The target is a resolvase/invertase-type recombinase catalytic domain-containing protein from Romboutsia.

Target sequence: MSHPIDNYINYKNENVAIYTKKEFENQNIYEHMVGKVSWMHIELEDFGVNIIEFIDSHEEGSYKEINRLIKSVNQGEIQAVLVWDFNEIPLELRISLVEECSKRNVYIDGFLTSLEIKDNN

Starting minibinder sequence: SPPPRVRIPDYSLDDPNVVSDFRDKLEKYLKQGRLTAAAVYDKLKNMLLDAKNDPKKLAKFRKLLKEAIKVAEKYLPKKFVDAIKESFKNV

Here is the predicted structure of the unmutated complex.
């Protein structure tokens, strides 16, 4: 089974949004650690996509950038959305993002996890 | 369609079997195509953060990291294995 990112060859010269929420105010636990944002760039660098960053601060409850992302999807500015981990996004905002992507026919996936919405079944 | 990705379980670096258990689970999931390179990196990062200020945990993490890299070399593209090695080179 191929790595999911390998499927993005068709987004060359397209706007691909990357999203994560910072875990720390201070980014360097050990000198030279790559970090989530740099890792996402490494994964996408061979596909020729236009990376647009939406990075929320570490502060609890601060979700300015995910809301900016949802608006950009609504405005037709984004062709694919890649989140680091869907679990970083509160459920209400995650649902809103997914619904907007579906409405606008925007691809959405995660680097760590597949999209899952918990239900009773 | 590809199989759903899985999250690597949480492991305690105090567990005497952690290195072998982590290695075996990592290999299983990578062989099944259920983990991305990002997921491997993220799990190792979080285990390092847990070990940061505990010399015994850090020593155990170094052993675990060495085994994880051996497994990653079998299943992940060299580009990502190199990124993992670079990320943890000062550990």
């Amino acid at each position: 089974m191929s790595h999911p990112i390998d499927n993005y060859i068709n987004y060359k010269n397209e706007n691909v949004a990357i999203y994560t929420k910072k875990e720390f105010e201070n980014q360097n636990i050990y000198e030279h650690m790559v970090g989530k944002v740099s890792w996402m760039h490494i994964e996408l660098e061979d596909f020729g996509v236009n990376i647009i960053e939406f990075i929320d601060s570490h502060e609890e409850g601060s979700y300015k950038e995910i809301n900016r992302l949802i608006k950009s999807v609504n405005q037709g500015e984004i062709q694919a959305v890649l989140v680091w981990d869907f679990n970083e996004i509160p459920l209400e905002l995650r649902i809103s993002l997914v619904e907007e992507c579906s409405k606008r026919n925007v691809y959405i996936d995660g680097f760590l996890t597949s999209l899952e919405i918990k239900d009773n079944n | 369609s590809p199989p759903p990705r899985v999250r690597i379980p949480d492991y305690s670096l105090d567990d005497p079997n952690v290195v072998s258990d982590f290695r075996d689970k990592l290999e299983k999931y990578l062989k099944q195509g259920r983990l991305t390179a990002a997921a491997v990196y993220d799990k190792l990062k979080n285990m390092l953060l847990d070990a940061k200020n505990d010399p015994k945990k850090l020593a155990k993490f170094r052993k675990l990291l060495k085994e994880a890299i051996k497994v990653a070399e079998k299943y992940l593209p060299k580009k990502f294995v190199d990124a993992i090695k670079e990320s943890f080179k000062n550990v």

All structures and binding outcomes here are computed predictions, not measurements.

## Candidate 1

With F80P and N90F, predicted binding is worse than that of the starting design, our first baseline. Binder Phe80, in helix 4, lies against target Trp39 and Glu43. Proline touches target Ile42 instead, and the binder shifts, plausibly because proline disturbs the helix. Binder position 90 makes no lasting contact either way.

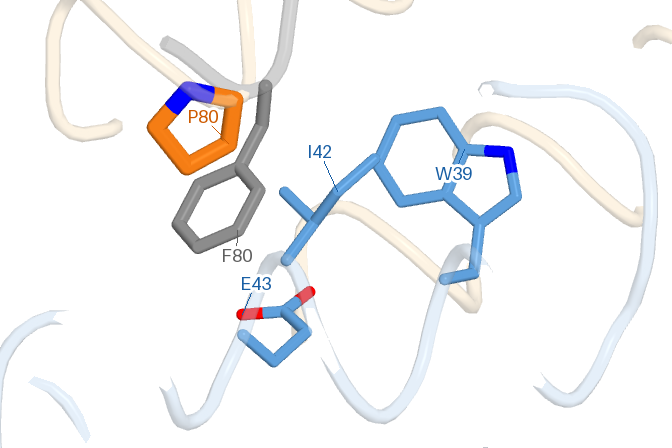
F80P beside target Trp39, Ile42 and Glu43, with the old side chain gray, the new one orange and target residues blue. In every panel, a dashed line is a polar contact in that particular model; the discussion ignores those that don't recur across predictions.

## Candidate 2

The edits are A38F and F80N, and the predicted outcome is a steep decline. Binder Ala38, in helix 2, nestles among target Trp39, Trp84 and Phe111. The variant cannot be placed reliably; phenylalanine may overfill that aromatic niche, while asparagine removes hydrophobic surface nearby.

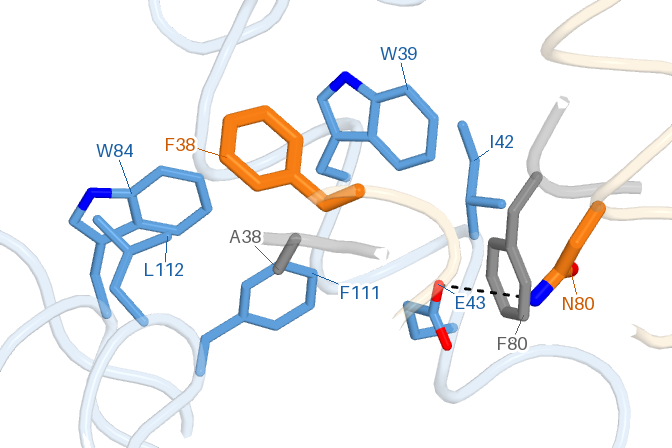
A38F and F80N with target Trp39, Glu43, Trp84 and Phe111.

## Candidate 3

Following F80L and N90F, predicted binding is enhanced, and both edits enter the baseline. Binder Leu80 rests against target Ile5 and Glu43, while the binder's Phe90 now reaches target His32. Only position 80 differs from candidate 1, so leucine is favored over proline, probably as a better helix former. Either edit could account for the gain over the start.

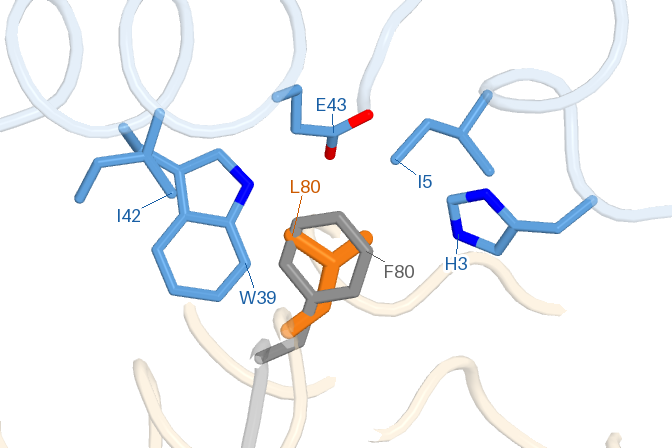
F80L with target Ile5, Trp39 and Glu43.

## Candidate 4

For A37F and S87T, binding is expected to fall sharply. The backbones of binder Ala37 and Ser87 hydrogen-bond to target His3 and His32, respectively. No dependable arrangement emerges for the variant, so crowding by the ring and helix strain from branched threonine are only possibilities.

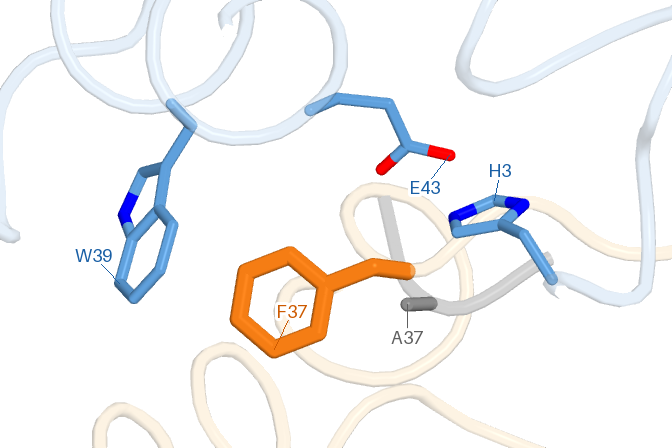
A37F with target His3, Trp39 and Glu43.

## Candidate 5

The predicted affinity with A38W and K45R trails the baseline's by far, and the binder's placement is uncertain. Binder Lys45 forms a salt bridge with target Glu23 and leans on target Met33. Arginine preserves that charge, so I suspect the tryptophan, a very large replacement for an alanine enclosed by target rings.

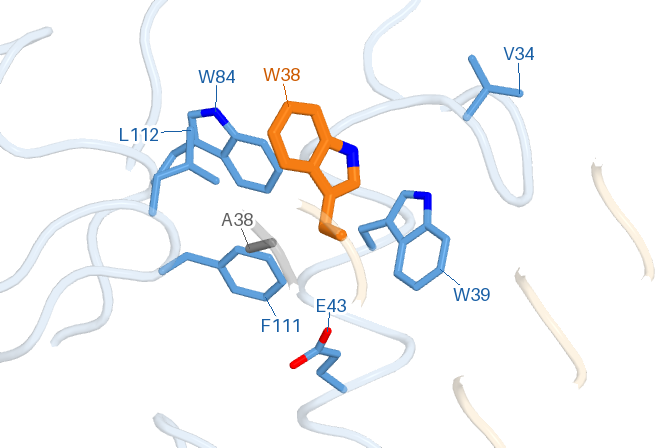
A38W with target Trp39, Trp84 and Phe111.

## Candidate 6

With Y29H and S87N, the modelled interaction gains strength, and both edits are carried forward. Binder Asn87 keeps serine's backbone hydrogen bond to target His32, adds contact with target Met33 and hydrogen-bonds to the backbone of target Val34. Binder position 29 has no persistent contact before or after, making the amide's longer reach the likelier, though unproven, explanation.

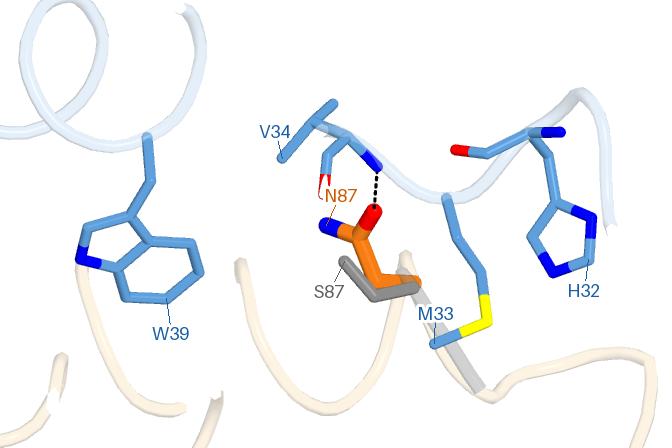
S87N with target His32, Met33 and Val34.

## Candidate 7

After A83V and N87A, predicted binding is on par with the baseline, which stays unchanged. Binder Ala87 still touches target Met33 but loses the hydrogen bonds. Binder Val83 retains alanine's contact with target Trp39 and adds target Ile42. Extra packing may offset the loss, or those bonds may contribute little.

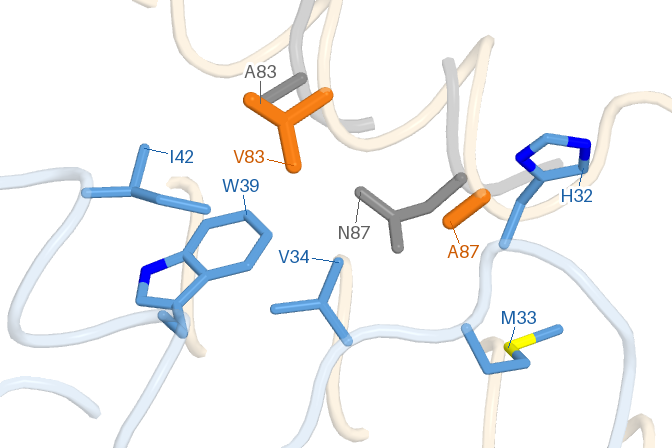
N87A and A83V with target His32, Met33, Val34, Trp39 and Ile42.

## Candidate 8

Here the edits are R5K and N87H, and computed binding declines steeply. Like arginine, binder Lys5 pairs with target Asp109, but it loses contact with target Pro4 and the hydrogen bond to the target's Thr113 backbone. Binder His87 touches target Val34 without asparagine's hydrogen bonds. Both sites may depend on precisely placed donors.

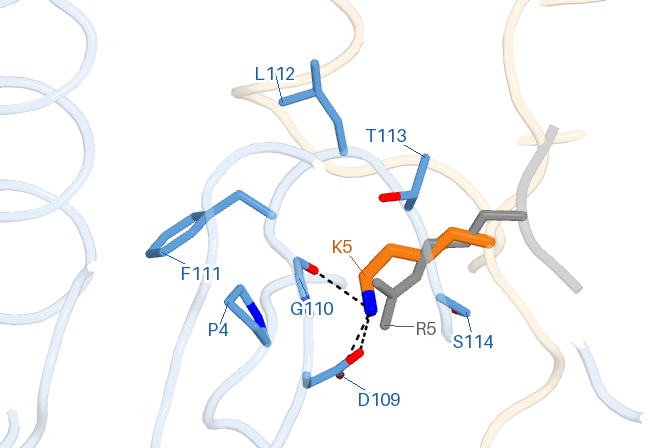
R5K with target Pro4, Asp109, Gly110 and Thr113.

## Candidate 9

Following A39Y and K45F, predicted binding is reduced. Binder position 39 meets target Leu112 as either alanine or tyrosine. Binder Phe45 stays against target Met33 but cannot reproduce lysine's salt bridge to target Glu23 or its hydrogen bond to the target's Val34 backbone, a plausible cost.

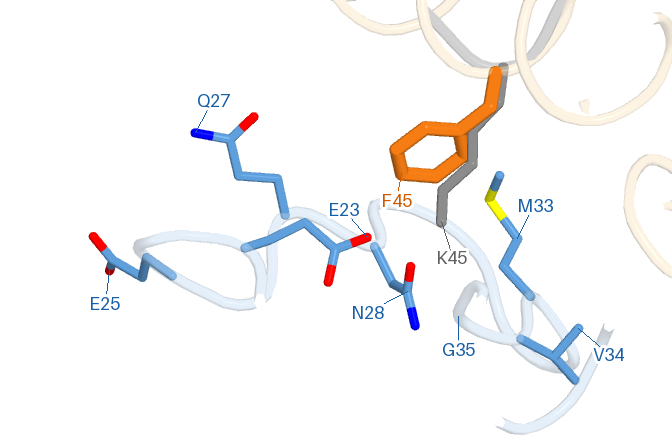
K45F with target Glu23, Met33 and Val34.

## Candidate 10

For P4L and A37R, binding is expected to fall a long way. Binder Arg37 gains salt bridges to target Asp6 and Glu43 but loses alanine's backbone hydrogen bond to target His3. Binder Pro4 only grazes target Ser114 and Glu116; leucine loses that, and the neighboring binder Arg5 loses its backbone bond to target Ser114. The new charge pairs apparently cannot compensate.

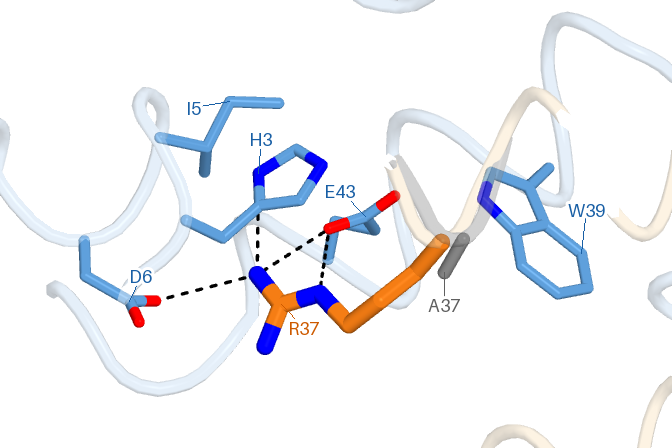
A37R with target His3, Asp6 and Glu43.

## Candidate 11

The affinity computed for A38L and D42N lags far behind the baseline's, with no trustworthy bound arrangement. Binder Asp42 sits against target Trp84 and Leu112, and asparagine is nearly the same size. Crowding at binder position 38 again seems likelier, although the lost charge could matter.

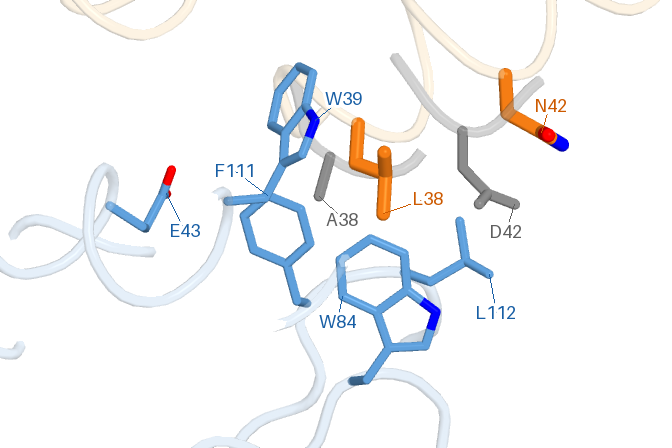
A38L and D42N with target Trp39, Trp84, Phe111 and Leu112.

## Candidate 12

With L80D and F88V, the modelled interaction loses much of its strength. In the baseline, binder Leu80 contacts target Ile5, Trp39 and Glu43, and binder Phe88 covers target Met33. The variant's geometry is unresolved, but aspartate would bring negative charge beside a glutamate, and valine would offer less reach.

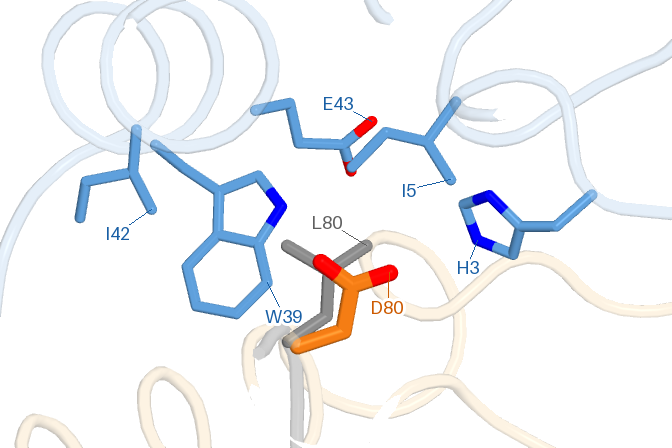
L80D laid onto the earlier design's pose, with target Ile5, Trp39 and Glu43.

## Candidate 13

After R5S and L80I, predicted binding is far worse than the baseline's. Binder Ser5 merely brushes target Thr113 and Ser114, giving up arginine's salt bridge and hydrogen bonds. Binder Ile80 hardly reaches target Trp39 and Glu43, and the binder moves. Serine is probably too short, and isoleucine's branching may fit poorly.

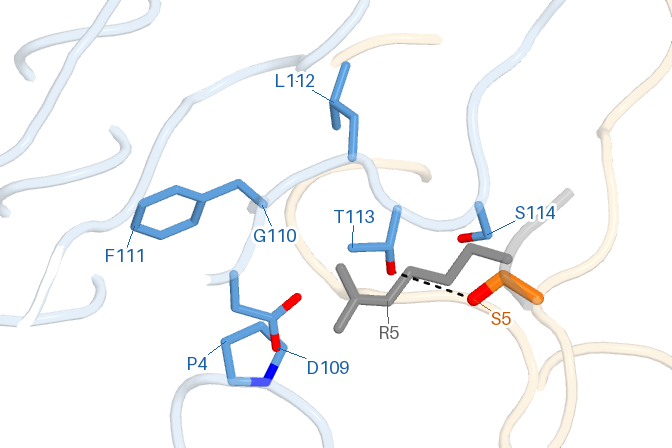
R5S with target Asp109, Thr113 and Ser114.

## Candidate 14

The binder receives K45A and L76I, and the prediction is a large decline. Binder Ala45 loses lysine's polar links to target Glu23 and Val34 and scarcely reaches target Met33. Binder position 76 gives up only a glancing contact with target His3, which points toward the missing lysine as the main cost.

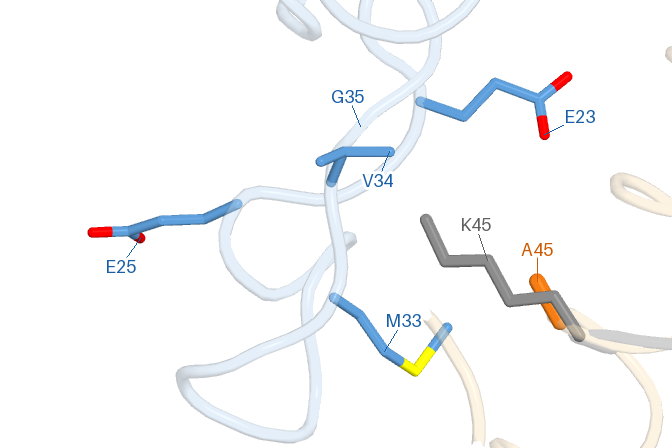
K45A with target Glu23, Met33 and Val34.

## Candidate 15

Following A38I and K45E, predicted binding is greatly reduced, and no credible placement is found. Isoleucine presumably crowds the target's aromatic niche, while glutamate would face target Glu23 with a like charge where lysine forms a salt bridge. Either could suffice.

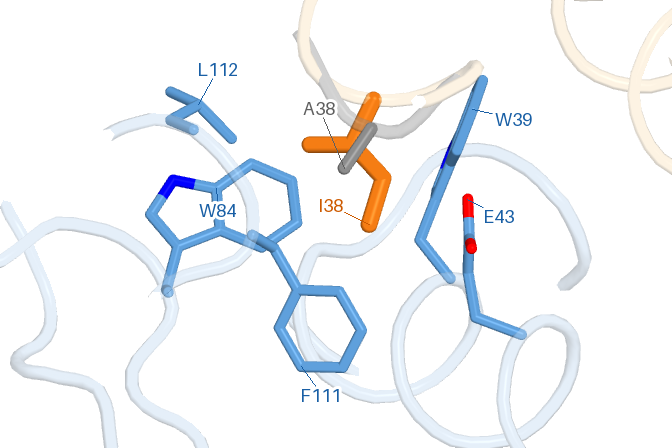
A38I with target Trp39, Trp84 and Phe111.

## Candidate 16

For R5F and K52N, binding is expected to drop sharply. The binder repositions, with its Phe5 against target Pro4, Ile5 and Asp109 through Phe111, but a ring cannot supply arginine's salt bridge or side-chain hydrogen bonds. Binder Asn52 also loses lysine's contact with target Ile29. The ring's broad packing seems insufficient to cover these losses.

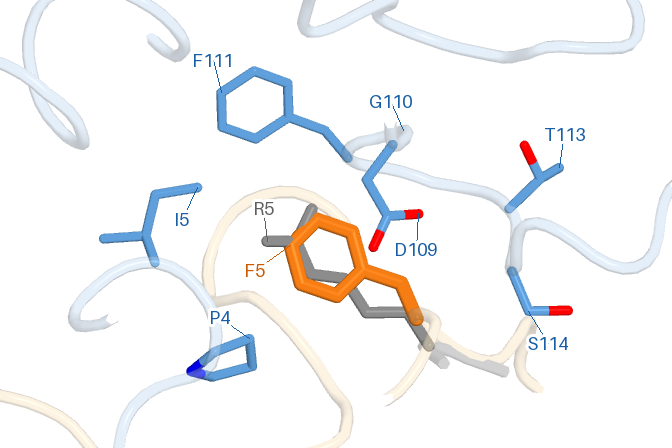
R5F, with the old binder laid onto the new pose, beside target Pro4, Ile5, Asp109 and Phe111.

## Candidate 17

The predicted affinity with D42E and L80K falls far short of the baseline's. Binder Lys80 makes salt bridges to target Asp6 and Glu43 but abandons leucine's contacts with target Ile5 and Trp39. Binder Glu42 keeps target Trp84, loses target Leu112 and approaches the negatively charged target Glu23. Lost hydrophobic contact and repulsion may both contribute.

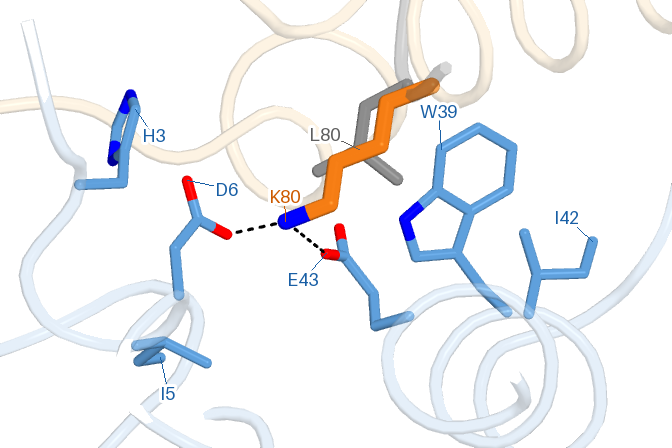
L80K with target Ile5, Asp6, Trp39 and Glu43.

## Candidate 18

With P77A and N87L, the modelled interaction weakens greatly. Binder Pro77 rests on target His3 and Ile5, whereas alanine only skims target Met1. Binder Leu87 loses asparagine's hold on target His32 through Val34, and the binder is displaced. Since candidate 7 tolerates alanine at 87, lost hydrogen bonds alone seem an incomplete explanation; leucine's shape or the missing proline may matter.

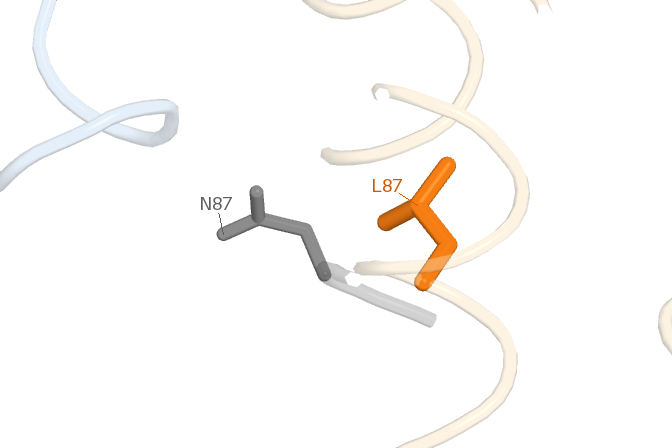
N87L, with the old binder laid onto the new pose and no target residue near enough to draw.

## Candidate 19

After K79L and F88D, predicted binding is far poorer than the baseline's. Binder Lys79 pairs with target Glu45 and Asp46 and hydrogen-bonds to the target's Ile42 backbone; leucine simply touches that isoleucine. Binder Asp88 loses the ring's contact with target Met33, and the binder settles differently. Both edits appear to remove complementary chemistry.

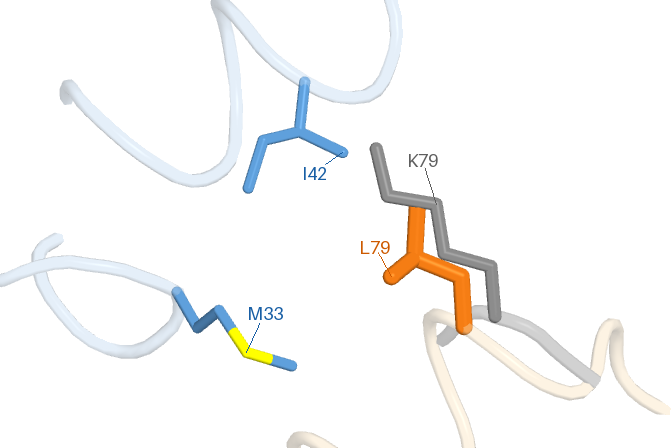
K79L, with the old binder laid onto the new pose, beside target Met33 and Ile42.

## The final design

The best design is candidate 6, which carries Y29H, F80L, S87N and N90F and is predicted to bind far better than the start, with a confidently modelled interface.

Final sequence: SPPPRVRIPDYSLDDPNVVSDFRDKLEKHLKQGRLTAAAVYDKLKNMLLDAKNDPKKLAKFRKLLKEAIKVAEKYLPKKLVDAIKENFKFV

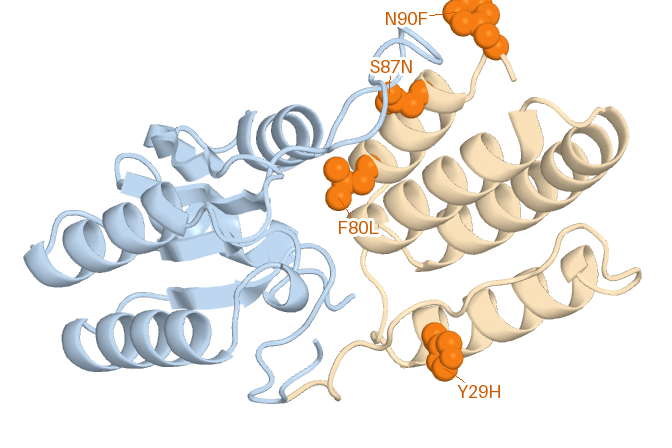
The final complex, with the target pale blue, the binder pale orange and side chains that differ from the start as orange spheres.

## What the target favors

Because the edits come in pairs, preferences at single positions are largely inferences. At the center, the predictions favor a small alanine at binder position 38, against target Trp39, Trp84 and Phe111. Every candidate that enlarges it or the neighboring binder Ala37 fares far worse. Binder position 80 favors leucine against target Ile5, Trp39 and Glu43.

Around this core, the predictions favor long, positive side chains that also hydrogen-bond to the target's backbone: binder Arg5 at target Asp109, binder Lys45 at target Glu23, and binder Lys79 at target Glu45 and Asp46. The target loop from His32 to Val34 suits binder Asn87, Phe88 and Phe90, although alanine at 87 is tolerated alongside valine at 83.

They argue against bulk at binder positions 37 and 38, proline or polar residues at 80, and stripping the positive anchors. New salt bridges to target Asp6 and Glu43 do not rescue either candidate that makes them while losing existing packing and hydrogen bonds.